Biochemist: The target is a ketoreductase (KR) domain-containing protein from Mesangiospermae.

Target sequence: MRNMTSSGSSCRGIAAIVGVGPNLGRSIARKFAHEGYTVAILARDLGRLSRFADEIAREEKSQVFAIRIDCSDSRSVREAFEGVLSLGFVEVLVYNAYQPVSWQPTNFTEISFDSFQKSIAISSLGAFLCAQQVLSGMVERGKGTIIFTGCSASLNGIAGFSELCKN

Starting minibinder: SSEEVLEAFLDVVRAELPGAEIRRLSVIEFPLPRKSGPRPVEVTIQIFEVKLKDGTRYTLVIAIN

The predicted pose of the binder on its target:
């Protein structure tokens, strides 16, 4: 009889949360850790981010990784996501650092992959660069979720949400 | 599933922004080609408006495979 431990294994995928501060981003990370995902949280301030990761890992008894990212620097984005992808398949990407001048769907009758990518790139370079790192893998597996939050000048008047937008 | 991910995310939004009204503005479905074969993956994009008590509005864009 074969050893029961010799069977294949399955792993919960990765939830990558970009733009984790003290409010919404941290709450999102905690939720996905609670749901059993391996969580990667990404932001500019690694010191604060590592503290958040340790806190969530203790609270949820899960794996949480802190990774520094500068969303304005394409090399930084690629390097950060090399680290994320080394952990496994990214099932969820949440981009909370999204700060468009204006986010509006402009043409529903012409929605294509190229049209979607162009819309994201016009609205936020960081959102586009991060989505780019994970999207092809999601498409090839037929599985994945990407969430972008919209931010505007009117959002800055709400303390908790304005800190999300400030990244 | 992607629907479970969406609901988990929206649960957090409702908890962090109490009293906010969440309204789905659009559901857009389209095929996306993949390298592993000729069959596309169906992609669903959902666009939400989150309206706060003070009238402030946000837009959420969620792409689901």

Structural biologist: Every structure and binding effect here is a computer prediction rather than a measurement.

Biochemist: How does the binder fare with F30L+V41Y?

Structural biologist: Its F30, on the first strand, grazes target F113, while V41, on the second, rests against target V139 and G142. Predicted affinity falls sharply. No reliable binding arrangement emerges; tyrosine may crowd the valine's site, but either mutation could be responsible.

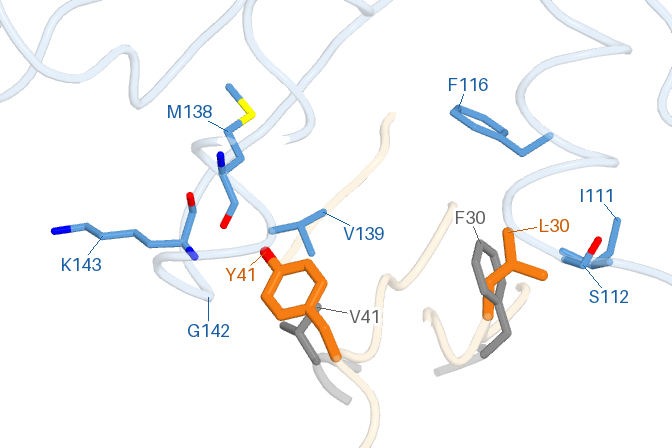
F30L+V41Y laid onto the parent's pose near target V139 and G142, with old side chains gray, new ones orange and target residues blue. The close-ups each come from a single predicted structure, whose polar contacts are dashed; the text goes by what most predictions agree on, which may be fewer bonds.

Biochemist: What about S2N+Y58L?

Structural biologist: S2, in the binder's helix, hydrogen-bonds to target T145, and Y58, on the third strand, contacts target F161. The pair is predicted to be very harmful. Its placement is uncertain, so I cannot separate losing the small hydroxyl from losing the aromatic ring.

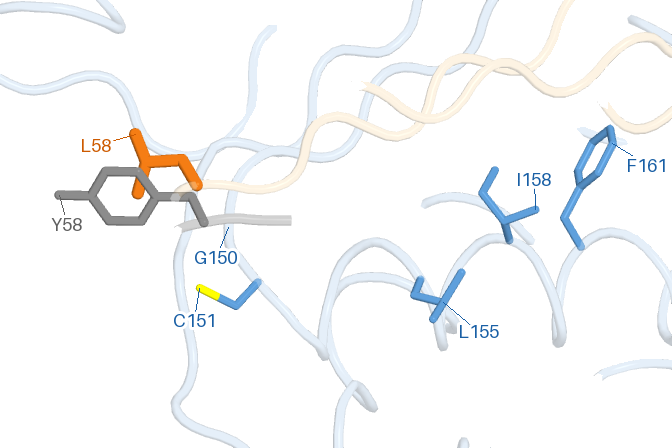
Y58L with target C151, L155 and F161.

Biochemist: And V12I alone?

Structural biologist: The helix's V12 nestles against target S27, I28 and K31. This design is predicted to bind far worse, with no dependable pose. One extra carbon is the only difference, suggesting a tight fit between the helices.

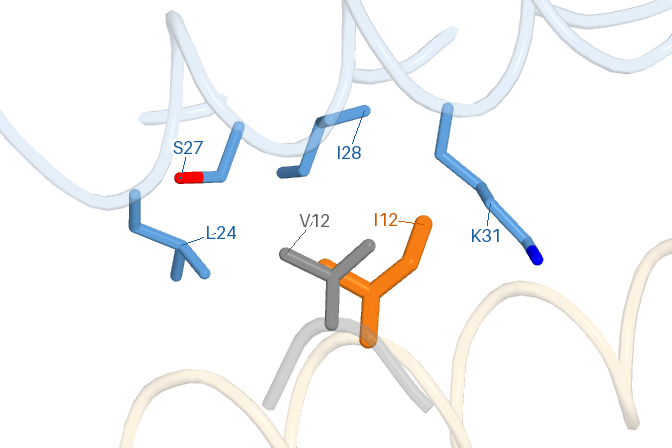
V12I with target S27, I28 and K31.

Biochemist: What does F30Y+I62L do?

Structural biologist: Binder F30 brushes target F113, and third-strand I62 lies against target I147. The change is predicted to be neutral, so the parent sequence stays. Y30 reaches target C165 and L62 keeps I147, but the binder moves, its L32 leaving target F113 and its I45 leaving target F116. Gains and losses may cancel.

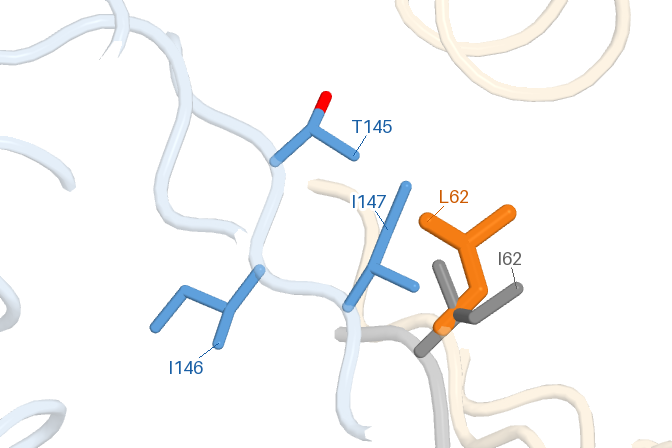
I62L with target T145, I146 and I147.

Biochemist: How about F9L+E16M in the helix?

Structural biologist: F9 covers target I28, I147 and T149; E16 lies along target L24 and hydrogen-bonds to target S27. Predicted affinity drops steeply. No trustworthy complex results, perhaps because leucine fills less space and methionine cannot replace the carboxylate's hydrogen bond.

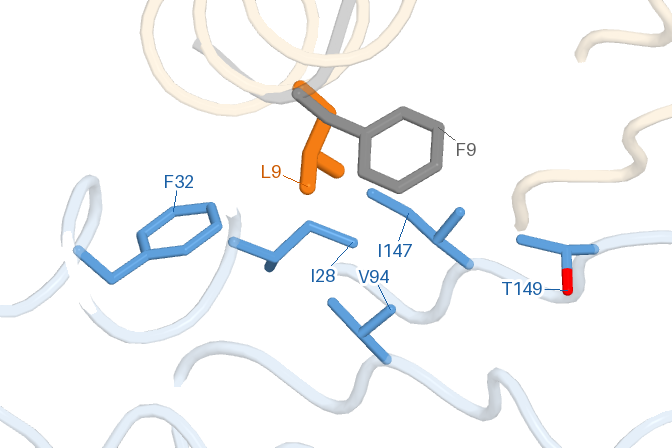
F9L laid onto the parent's pose, with target I28, I147 and T149.

Biochemist: And V12Y+E16F?

Structural biologist: Together, binder V12 and E16 contact target L24, S27, I28 and K31. The combination is predicted to be strongly deleterious. The model finds no convincing placement, and two rings may be too bulky for this helical face.

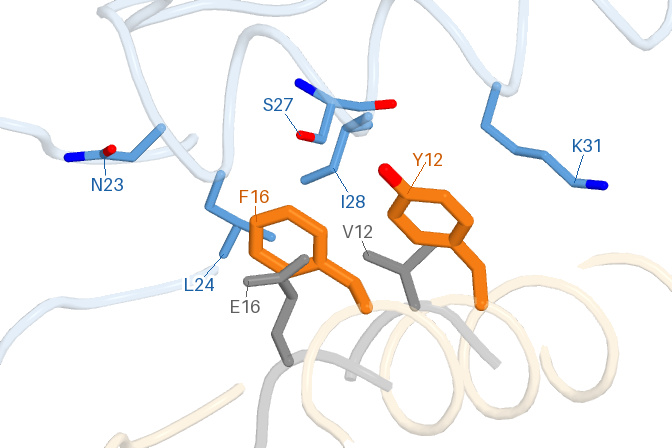
V12Y+E16F with target L24, S27, I28 and K31.

Biochemist: What happens with V5I+Y58M?

Structural biologist: The helix's V5 sits against target F32, V92 and T145, and binder Y58 against target F161. The design is predicted to bind much worse. With the pose unresolved, crowding at 5 and losing the ring at 58 are both plausible causes.

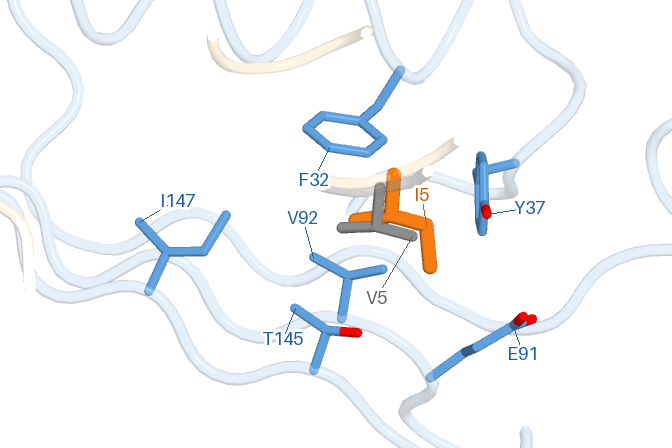
V5I with target F32, V92 and T145.

Biochemist: And L32V+N65S?

Structural biologist: First-strand L32 touches target F113 and V139. N65, the binder's C-terminal residue, rests on target K143 and G144 and pairs backbones with G144. Predicted affinity rises, making this the parent sequence. In a shifted pose, V32 keeps only V139, while S65 retains the pairing and adds a side-chain hydrogen bond to G144's backbone. That bond may secure the strand's end, though neither mutation is tested alone.

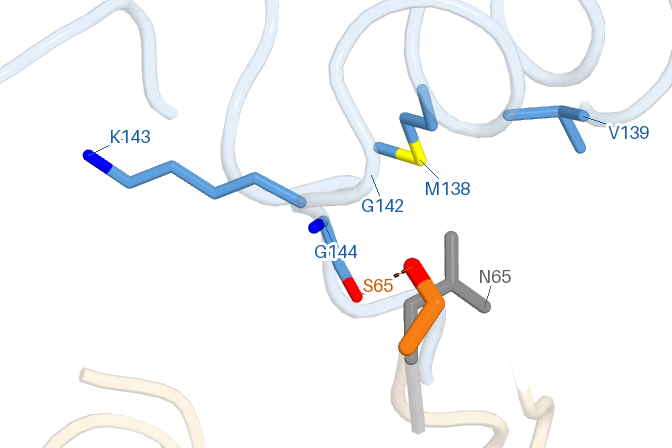
N65S with target G142, K143 and G144.

Biochemist: On that background, what about L17M+Y58F?

Structural biologist: In this parent, loop residue L17 has no lasting target contact, and Y58 leans on target C151. The pair is predicted to be harmless, without a gain, and is not kept. The binder shifts, with M17 skimming target L24 and F58 skimming target G150, C151 and L164. The tyrosine hydroxyl seems dispensable here.

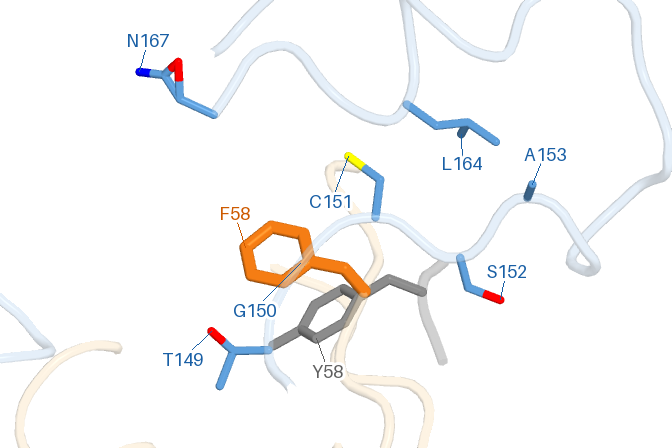
Y58F with target G150, C151 and L164.

Biochemist: How does V5I+A8G fare?

Structural biologist: Binder V5 contacts target F32, V92 and T145; A8, a helical turn along, contacts target K31 and F32. The change is predicted to be very harmful. I5 keeps its partners, but G8 only grazes K31. The binder moves and gains contacts with target S152 and W103, yet its D11 loses a salt bridge to K31. Glycine may weaken both the packing and the helix, though isoleucine could contribute.

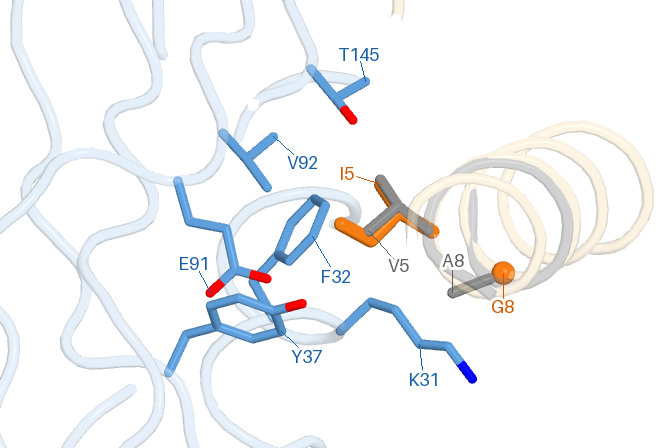
V5I+A8G, with the old binder laid onto the new pose, near target K31, F32 and V92.

Biochemist: What about K35M+V61A?

Structural biologist: The binder's loop residue K35 rests on target E140 and hydrogen-bonds to it through its backbone. Third-strand V61 both pairs with and packs against target F148. Predicted affinity falls a long way. Both backbone interactions survive while both packing contacts vanish, suggesting that backbone bonding alone is insufficient.

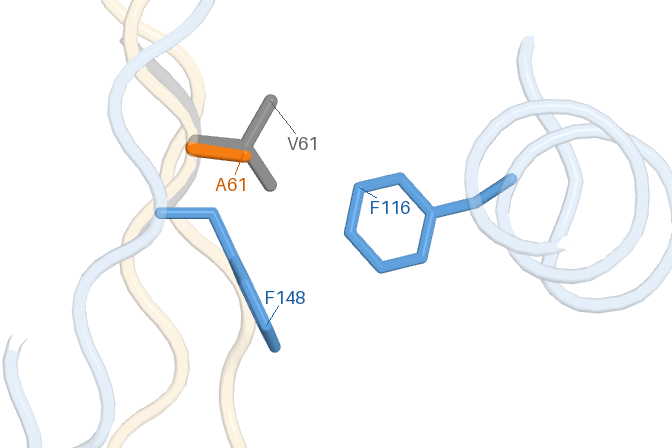
V61A, with the old binder laid onto the new pose, near target F116 and F148.

Biochemist: And A8E?

Structural biologist: Binder A8 tucks against target K31 and F32. This mutation is predicted to be deleterious. E8 keeps K31 but leaves F32 and approaches target E35. Repulsion between the carboxylates probably outweighs the shifted binder's new contacts with target S112 and F113.

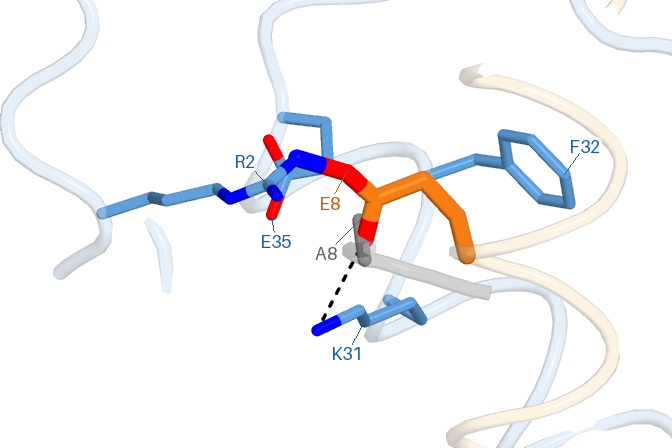
A8E with target K31, F32 and E35.

Biochemist: What does E16M+V41A do?

Structural biologist: Binder E16 contacts target L24 and hydrogen-bonds to S27, while binder V41 covers target V139 and G142. The design is predicted to bind far worse. M16 lies along target N23, L24 and S27 without the hydrogen bond, and A41 hardly reaches V139. Binder R34 also loses its bond to target E140's backbone. Both sites may contribute to the loss.

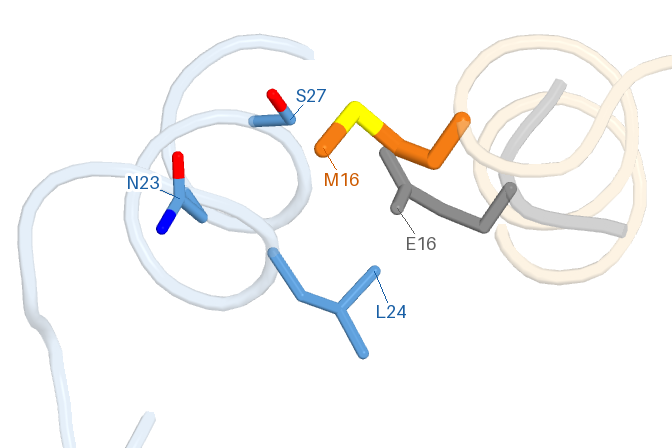
E16M with target N23, L24 and S27.

Biochemist: And A20Y?

Structural biologist: A20 sits in a binder loop, with no persistent target contact. Predicted affinity rises greatly, and this becomes the parent sequence. Y20 has no persistent contact either, but the pose changes. The third strand slides by one residue, so binder L60 replaces V61 in pairing with target F148, and trades target T149 for F116. Binder S2 gains a bond to target G144's backbone and V32 reaches target F113, while V41 leaves target G142. The tyrosine presumably acts through the binder's own fold; the contacts do not show how.

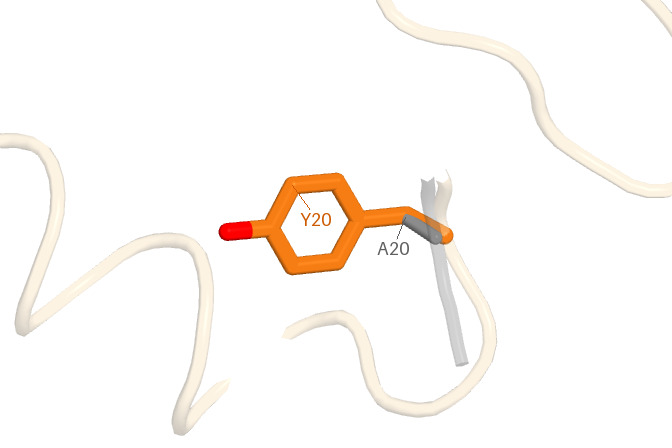
A20Y, with the old binder laid onto the new pose and no target residue near enough to draw.

Biochemist: What about Y58E in this parent?

Structural biologist: Binder Y58 now pairs backbones with target G150 and lies against S152 and L155. The mutation is predicted to be highly deleterious. E58 only brushes target C151 and A153, while binder L60 loses target F116 and binder I64 loses target G142. A charged side chain seems a poor substitute for a ring that helps seat the strand.

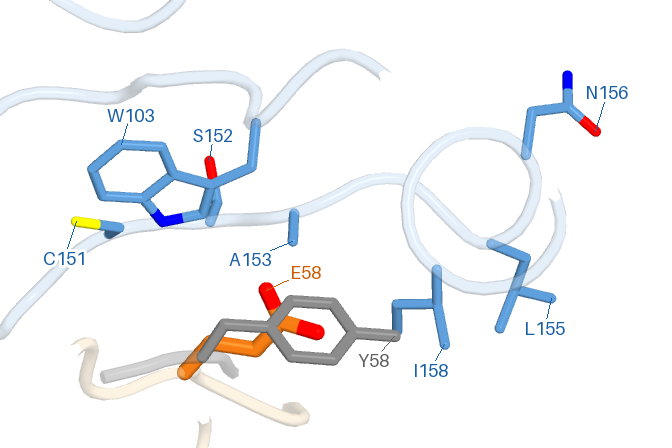
Y58E with target C151, S152, A153 and L155.

Biochemist: And F9L+I62F?

Structural biologist: Binder F9 covers target I28, I147 and T149. Binder I62 now contacts target F116, I146 and F148, pairing backbones with I146. Predicted affinity falls sharply. L9 loses T149, and F62 touches only I147. Binder T59 pairs with target G150 again, and bonds from binder S2 and S36 to the target's backbone disappear. The strand appears to slip toward its earlier alignment, perhaps because phenylalanine fits the isoleucine's site poorly, though F9L may share responsibility.

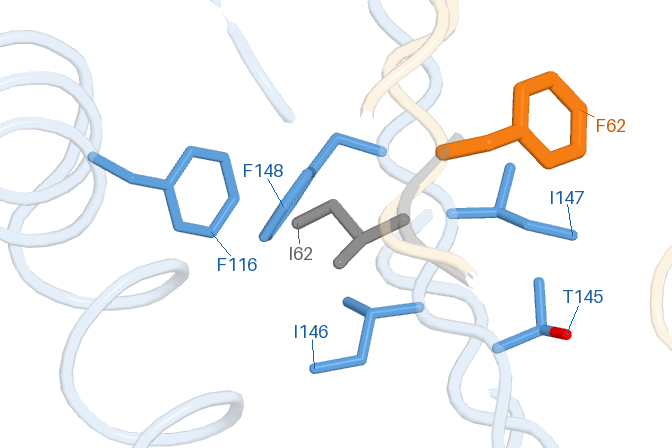
I62F with target F116, I146, I147 and F148.

Biochemist: How does V32W+R34K fare?

Structural biologist: Binder V32 touches target F113 and V139. In the following loop, R34 rests on target V139 and E140 and hydrogen-bonds to E140's backbone. The pair is predicted to be very harmful. W32 adds target L135, while K34 keeps the packing without the bond. The binder shifts, gaining some packing elsewhere but losing the S2 and S36 bonds to the target's backbone and L60's contact with target F116. Tryptophan's bulk or lysine's shorter reach could be the cause.

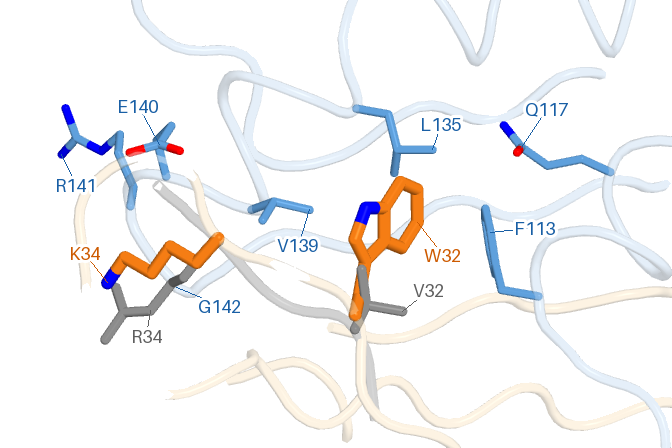
V32W+R34K with target F113, L135, V139 and E140.

Biochemist: And A63S?

Structural biologist: Third-strand A63 only grazes target G144. The mutation is predicted to be neutral and is not carried forward. S63 lightly touches target G144 and T145, and its hydroxyl apparently finds no useful partner.

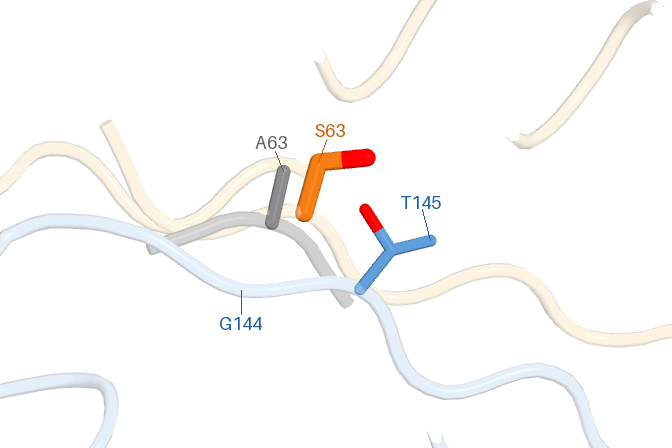
A63S with target G144 and T145.

Biochemist: Which design is best overall?

Structural biologist: The one carrying A20Y+L32V+N65S. It is predicted to bind far better than the starting minibinder, with a confidently modelled interface.

Its sequence: SSEEVLEAFLDVVRAELPGYEIRRLSVIEFPVPRKSGPRPVEVTIQIFEVKLKDGTRYTLVIAIS

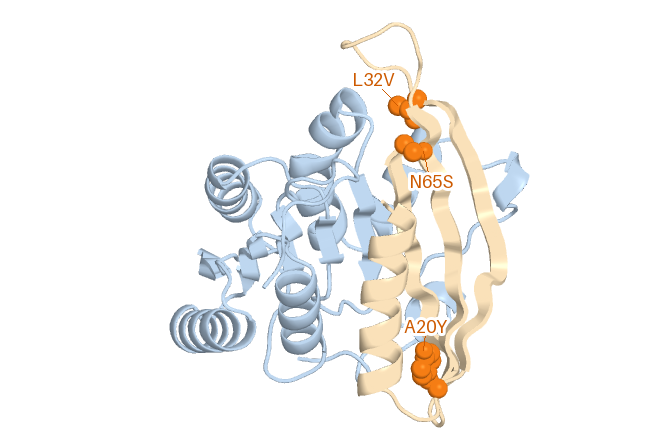
The final complex, with the target pale blue, the binder pale orange and side chains that differ from the start as orange spheres.

Biochemist: What does this target want from a binder?

Structural biologist: The predictions favor a strand running along target G144 to S152, with backbone pairing from binder positions 56, 58, 60, 62 and 64. They favor an aromatic ring at 58 and aliphatic side chains at 60, 62 and 64, with L60 and I62 meeting target F116 and F148. Tyrosine at 20 supports this alignment indirectly, and valine at 32 with serine at 65 is favored as a pair.

In the binder's helix, the preferred face has V5, A8, F9 and V12 fitted closely against the hydrophobic surface around target I28, F32 and I147. Polar residues border it: S2 bonds to target T145, E16 to target S27, and E4 and D11 form salt bridges with target R12 and K31. Elsewhere, binder V32 and V41 cover target V139, while the R34 to S36 loop holds target E140.

The clearest things to avoid, because they are predicted to be harmful alone, are isoleucine at 12 and glutamate at 8 or 58. Evidence from paired mutations is less certain, but it argues against shrinking F9, resizing V41, enlarging V5, V32 or I62, and giving up the hydrogen bonds of E16 and R34.